# Nanobody design against a Micrococcales polyketide cyclase

The target is a polyketide cyclase from Micrococcales, or possibly one domain of it. The site is largely helical, bordered by strands and loops. The binder is a 112-residue nanobody (VHH).

Target sequence: MIHDDIVSQETYWEVASVPVVTQGRAVIDVPASTAWALLADYANDPLWRKGVTRMDQRPQGLVCDGAHVVEELRILGRTVVTQIELHDVQPGTSFAWRAIDGPGAHGTRAIIPLGSARCEIRTYREITLRGLDRLLHPVVSWSMARTERDDLRRAAALVAEHAASR

Starting nanobody: EVQLVESGGGLVQAGGSLRLSCVASGITISGNIMAWYRQPPGNERDWVATILGSVTAYADSVKGRFTVSRDNAKNTLYLQMNSLEPEDTATYYCWDKTNNIWGQGTLVTVSS

The predicted pose of the binder on its target:
Amino acid sequence: MIHDDIVSQETYWEVASVPVVTQGRAVIDVPASTAWALLADYANDPLWRKGVTRMDQRPQGLVCDGAHVVEELRILGRTVVTQIELHDVQPGTSFAWRAIDGPGAHGTRAIIPLGSARCEIRTYREITLRGLDRLLHPVVSWSMARTERDDLRRAAALVAEHAASR
Amino acid sequence: EVQLVESGGGLVQAGGSLRLSCVASGITISGNIMAWYRQPPGNERDWVATILGSVTAYADSVKGRFTVSRDNAKNTLYLQMNSLEPEDTATYYCWDKTNNIWGQGTLVTVSS
């Protein structure tokens, strides 16, 4: 008769998960309201997020609690479709989002005033790696951090150009 | 009265080119978020391109073939469409996203 608690624990470890967390920050010389008008509206994401092939928020316009977003991204030659729900919206300041299908993901976007003519864009994104995908954590983490940094650079440039063109 | 009027649509052979125009009146479009959408027959309206200032973005299906531009002096938005394919057949709409105003659309038919 063989007792082997290890078999039960192997099943447990197969469902274990680890997060990949990415944060981004950018300071721009525009009022927070100007940045909010551009960055708190998912229809504008194609202007600054690389790889976006479709971005459809319902209802259209500025983010609101319970708004639903269908996001199509081209990643490494593949199209990934994610449905996102928006929540904890603080108009003019911040909102949270979570994926309701597809890979586990959630995060926030915030616009922090730094006086009347300056603000900071902040982003947070977390995805969950499960099973053997956990071995890819360093690569995924690096890739996500680079993408976030490059996207925020484009977002800051977009907001600055919009403010100057007014 | 405020309106956007598209023109330049028509019938063209595959591989051909067309330039769509969207003339705005009653509003100034410089500085606004402007976009092109298209609605293929029997399908939903699909995003094509967006422009704000000098920054542009394109749907993957048109990237490299279509170019959105704006002439602020003429208050006009353009869509240059090259290397047209039958799948590009649709009614094309101009949208001033900033003011939430749509044009009436212009039909583009690409024959094989």

Every structure and outcome here is computed, with changes in binding predicted from a modelled interface rather than measured. Each trial edits the parent sequence, the best nanobody so far, which initially has no reliable placement on the target. Numbering is sequential along each chain, not an antibody scheme.

## Trial 1

Changing glycine 31 to proline in CDR1 is disfavored by the calculation. Proline restricts the backbone, but neither version docks convincingly, so contacts cannot explain the result.

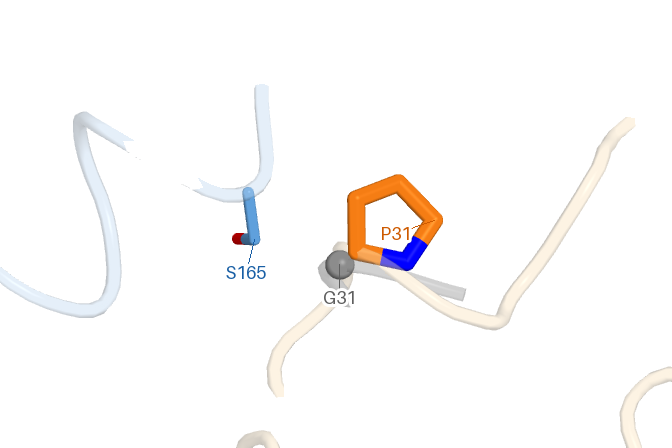
Glycine 31 to proline near target Ser165, with the old side chain gray, the new one orange and target residues blue. Dashes in these pictures mark polar contacts in a single prediction; some don't hold up in repeat predictions, and the text doesn't count them.

## Trial 2

Two CDR2 edits, leucine 52 to threonine and alanine 59 to leucine, together score below the parent sequence. The placement stays uncertain, and neither edit can be singled out.

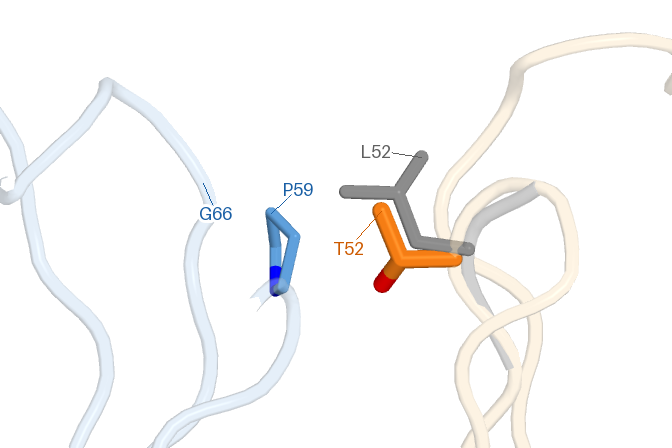
Leucine 52 to threonine with target Pro59 and Gly66, the old binder overlaid on the new pose.

## Trial 3

The pairing of alanine 57 to leucine with tyrosine 58 to arginine, both in CDR2, is disfavored. It adds bulk and a positive charge, with no dependable contacts to interpret.

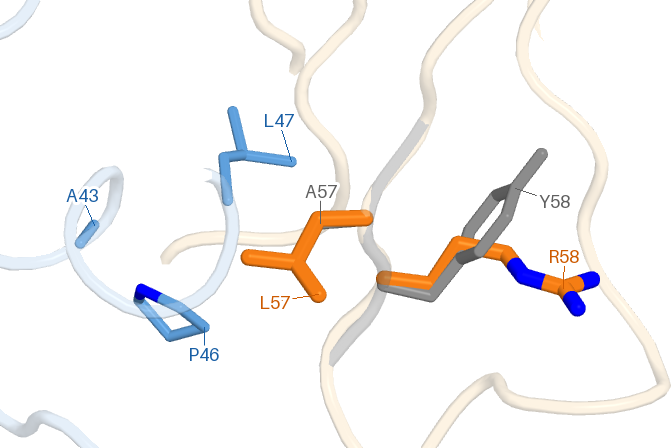
Alanine 57 to leucine and tyrosine 58 to arginine with target Ala43, Pro46 and Leu47, the old binder overlaid on the new pose.

## Trial 4

Trimming valine 55 to alanine in CDR2 is favored and gives a new parent sequence. The nanobody now has a credible pose, with Ala55 grazing target Leu47 and Leu158. Removing two methyl groups may let the loop settle against these helical residues.

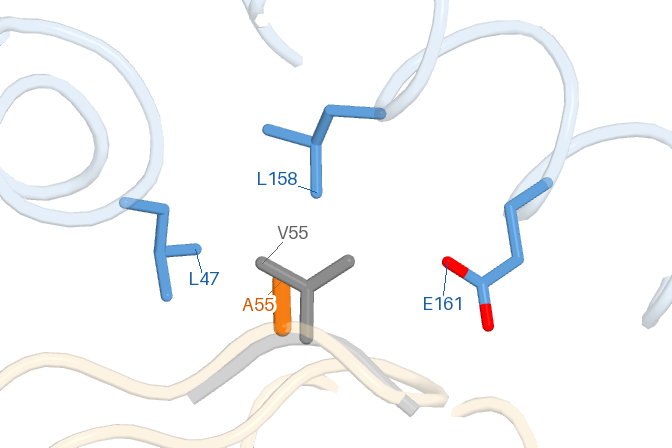
Valine 55 to alanine beside target Leu47, Leu158 and Glu161.

## Trial 5

With glycine 53 to histidine in CDR2, the design scores above the parent sequence and replaces it. Glycine only brushes target Glu161, whereas histidine rests against Glu161 and His162 and hydrogen-bonds to His162 and Ser165. A polar ring seems to suit this polar stretch of helix, even though binder Leu52 loses its packing on His162.

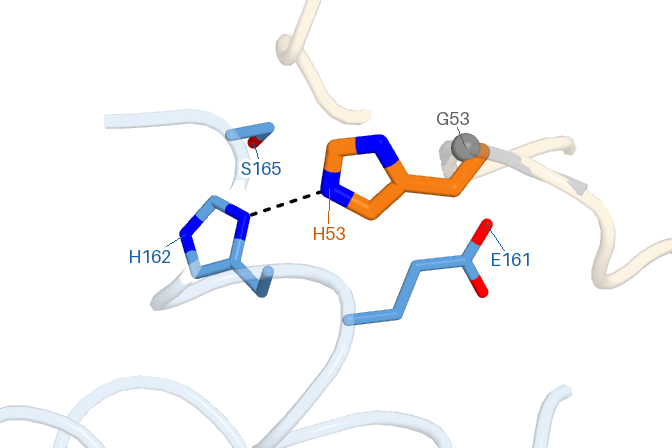
Glycine 53 to histidine beside target Glu161, His162 and Ser165.

## Trial 6

The CDR2 edit leucine 52 to phenylalanine is strongly disfavored. Leucine nestles among target Leu38, Leu47 and Leu158, but with phenylalanine the pose becomes unreliable. The larger, rigid ring may be hard to accommodate in this parent sequence.

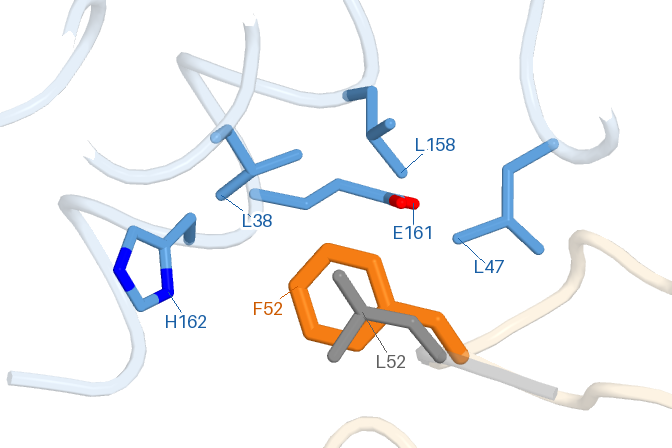
Leucine 52 to phenylalanine with target Leu38, Leu47, Leu158, Glu161 and His162.

## Trial 7

Shortening leucine 52 to valine scores far below the parent sequence, and no clear placement remains. Valine is hydrophobic, but probably too short to reach across the three target leucines.

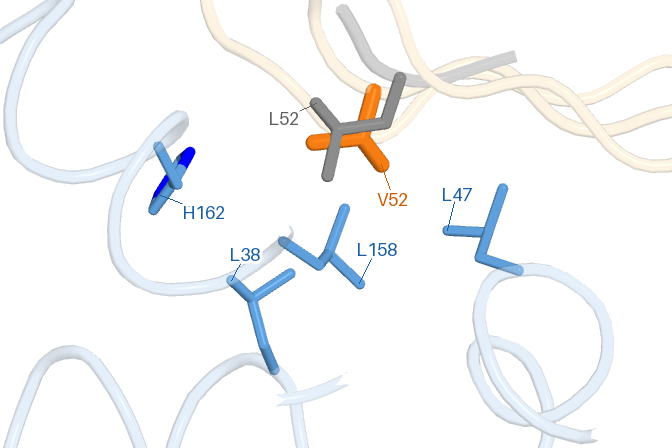
Leucine 52 to valine with target Leu38, Leu47, Leu158 and His162.

## Trial 8

The calculation strongly disfavors leucine 52 to lysine. The docking becomes uncertain, plausibly because a charged amine is costly to bury in the target's leucine patch.

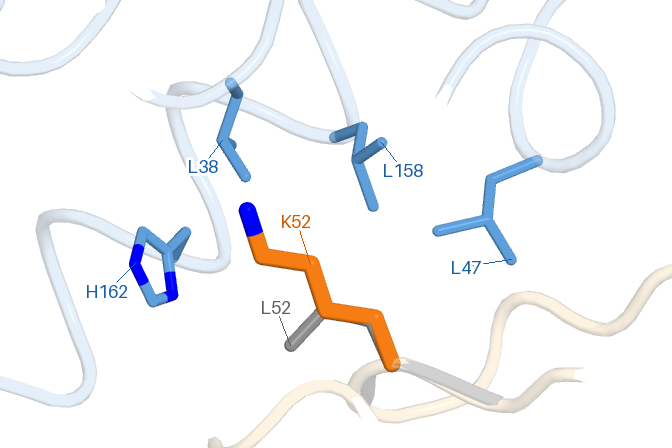
Leucine 52 to lysine, overlaid on the earlier pose, with target Leu38, Leu47, Leu158 and His162.

## Trial 9

Changing threonine 50 to isoleucine in CDR2 is favored and carried forward. Both side chains lie against target Leu47, but isoleucine lacks the hydroxyl and is likely a better hydrophobic partner. Elsewhere, binder Asp46 gains a salt bridge to target Arg54 and binder Lys97 packs against target Ala43, while binder Ala57 leaves target Leu47.

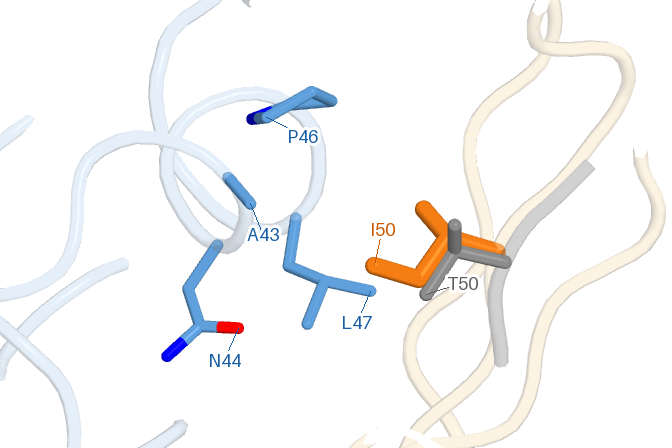
Threonine 50 to isoleucine beside target Ala43, Asn44, Pro46 and Leu47.

## Trial 10

Combining leucine 52 to phenylalanine with tyrosine 58 to serine scores above the parent sequence, and both CDR2 edits are kept. Phenylalanine meets the same target residues that leucine does in this parent sequence: Leu38, Leu47, Leu158 and His162. Tyrosine skims target Val52 and Thr53, while serine makes no lasting contact. Binder Ala55 now packs against target Leu158, and binder His53 loses its hydrogen bond to target Ser165.

Phenylalanine alone was strongly disfavored in trial 6, so its effect appears to depend on context. Ile50, Ser58 or both may help accommodate it, and neither of the present edits can take the credit alone.

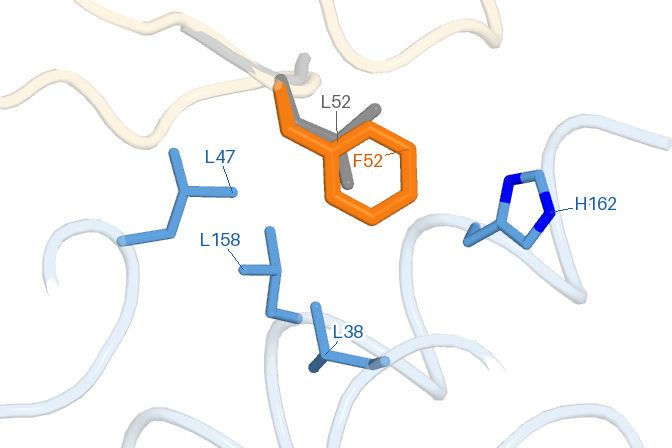
Leucine 52 to phenylalanine among target Leu38, Leu47, Leu158 and His162.

## Trial 11

Alanine 55 to threonine scores far below the parent sequence. Alanine packs against target Leu47 and Leu158, threonine against only Leu47. Binder Phe52 loses target Leu38 and binder His53 loses target His162, although binder Lys97 gains packing on target Asn44. Threonine branches like the original valine, suggesting that space here is tight.

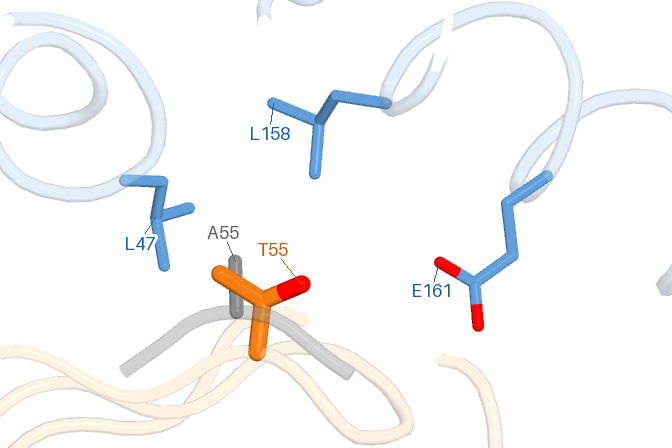
Alanine 55 to threonine beside target Leu47, Leu158 and Glu161.

## Trial 12

Together, isoleucine 33 to asparagine in CDR1 and phenylalanine 52 to leucine are strongly disfavored. In the parent sequence, Ile33 lightly touches target Asn44 and Leu47, and Phe52 covers the leucine patch. The variant has no dependable pose. Leucine supported one earlier, but the two edits cannot be separated here.

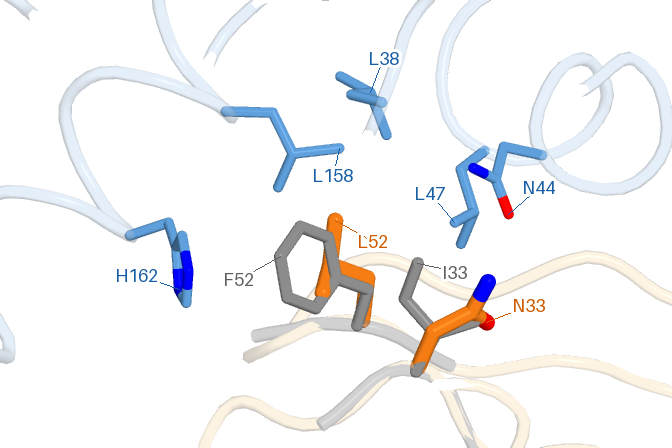
Isoleucine 33 to asparagine and phenylalanine 52 to leucine, overlaid on the earlier pose, with target Leu38, Asn44, Leu47, Leu158 and His162.

## Trial 13

Cutting histidine 53 to alanine is heavily disfavored by the calculation. Alanine still meets target Glu161 but neither packs against nor hydrogen-bonds to His162. Binder Trp47 loses target Arg54 and binder Ala55 loses target Leu47, while binder Ile33 gains packing on target Asn44. Together with trial 5, this suggests that the ring helps anchor the loop.

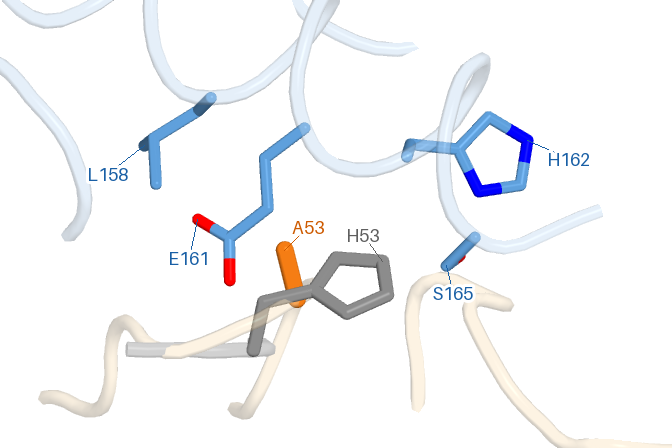
Histidine 53 to alanine with target Leu158, Glu161, His162 and Ser165.

## Trial 14

With isoleucine 50 to tryptophan and alanine 57 to leucine, the design scores well below the parent sequence. The original residues sit against target Leu47 and Pro46, respectively, and the variant cannot be placed reliably. Either larger side chain could crowd this helix.

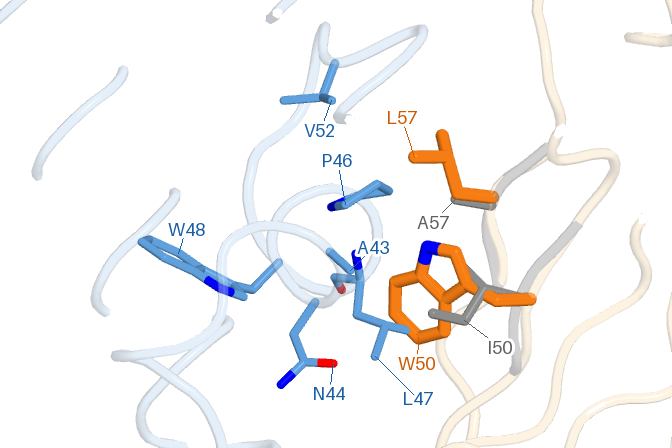
Isoleucine 50 to tryptophan and alanine 57 to leucine, overlaid on the earlier pose, with target Ala43, Asn44, Pro46, Leu47, Trp48 and Val52.

## Trial 15

Enlarging alanine 55 to tryptophan is strongly disfavored. Tryptophan retains the contacts with target Leu47 and Leu158, adds Arg154 and Ala157, and hydrogen-bonds to Glu161. However, binder Phe52 loses target Leu38 and Leu47, and binder His53 loses its hydrogen bond to target His162. The bulky ring seems to make its own contacts at its neighbors' expense.

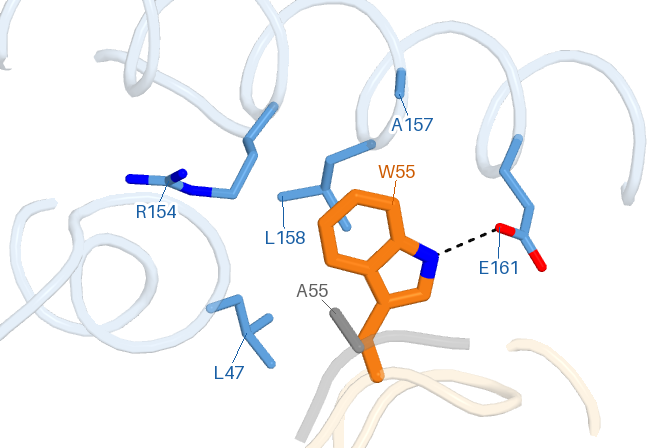
Alanine 55 to tryptophan with target Leu47, Arg154, Ala157, Leu158 and Glu161.

## Trial 16

The combination of alanine 57 to isoleucine and serine 58 to arginine scores far below the parent sequence. Ala57 rests on target Pro46 and Ser58 has no consistent partner; after the edits, the pose is uncertain. Crowding at Pro46 or the added charge could be responsible.

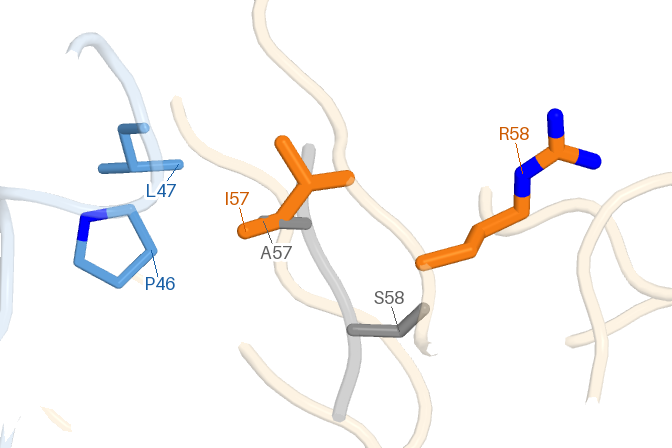
Alanine 57 to isoleucine and serine 58 to arginine near target Pro46 and Leu47.

## The resulting design

The best design comes from trial 10 and scores far above the start, with a confidently predicted interface. It carries Ile50, Phe52, His53, Ala55 and Ser58, all in CDR2.

Final nanobody: EVQLVESGGGLVQAGGSLRLSCVASGITISGNIMAWYRQPPGNERDWVAIIFHSATASADSVKGRFTVSRDNAKNTLYLQMNSLEPEDTATYYCWDKTNNIWGQGTLVTVSS

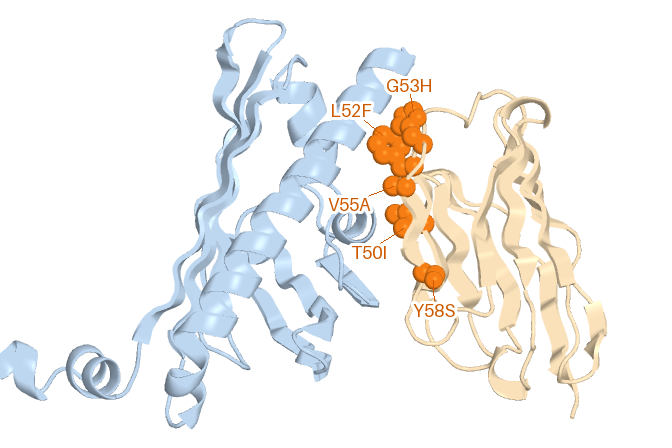
The final complex, with the target pale blue, the binder pale orange and side chains that differ from the start as orange spheres.

## What the predictions favor

The target's Leu38, Leu47 and Leu158 call for hydrophobic cover from CDR2. The predictions favor isoleucine at binder position 50, a small alanine at 55, and a large nonpolar residue at 52: leucine, or phenylalanine when accompanied by Ile50 and Ser58. Next to this patch, histidine at 53 hydrogen-bonds to target His162, and binder Ser54 to target Glu161.

Unedited residues supply the surrounding contacts, though no trial tests them. Framework Glu44 and Asp46 form salt bridges with target Arg58 and Arg54, and CDR2 Asp60 with target Arg74. Framework Trp47 lies against target Pro46 and Arg54. In CDR3, Trp95 meets target Gln60, while Lys97 engages target Asp41, Ala43 and Asn44.

The predictions argue against short or charged side chains at binder position 52, removing the ring at 53, and branched or bulky residues at 55. Enlarging Ala57 beside target Pro46 also looks risky, although it is only ever tried alongside another edit.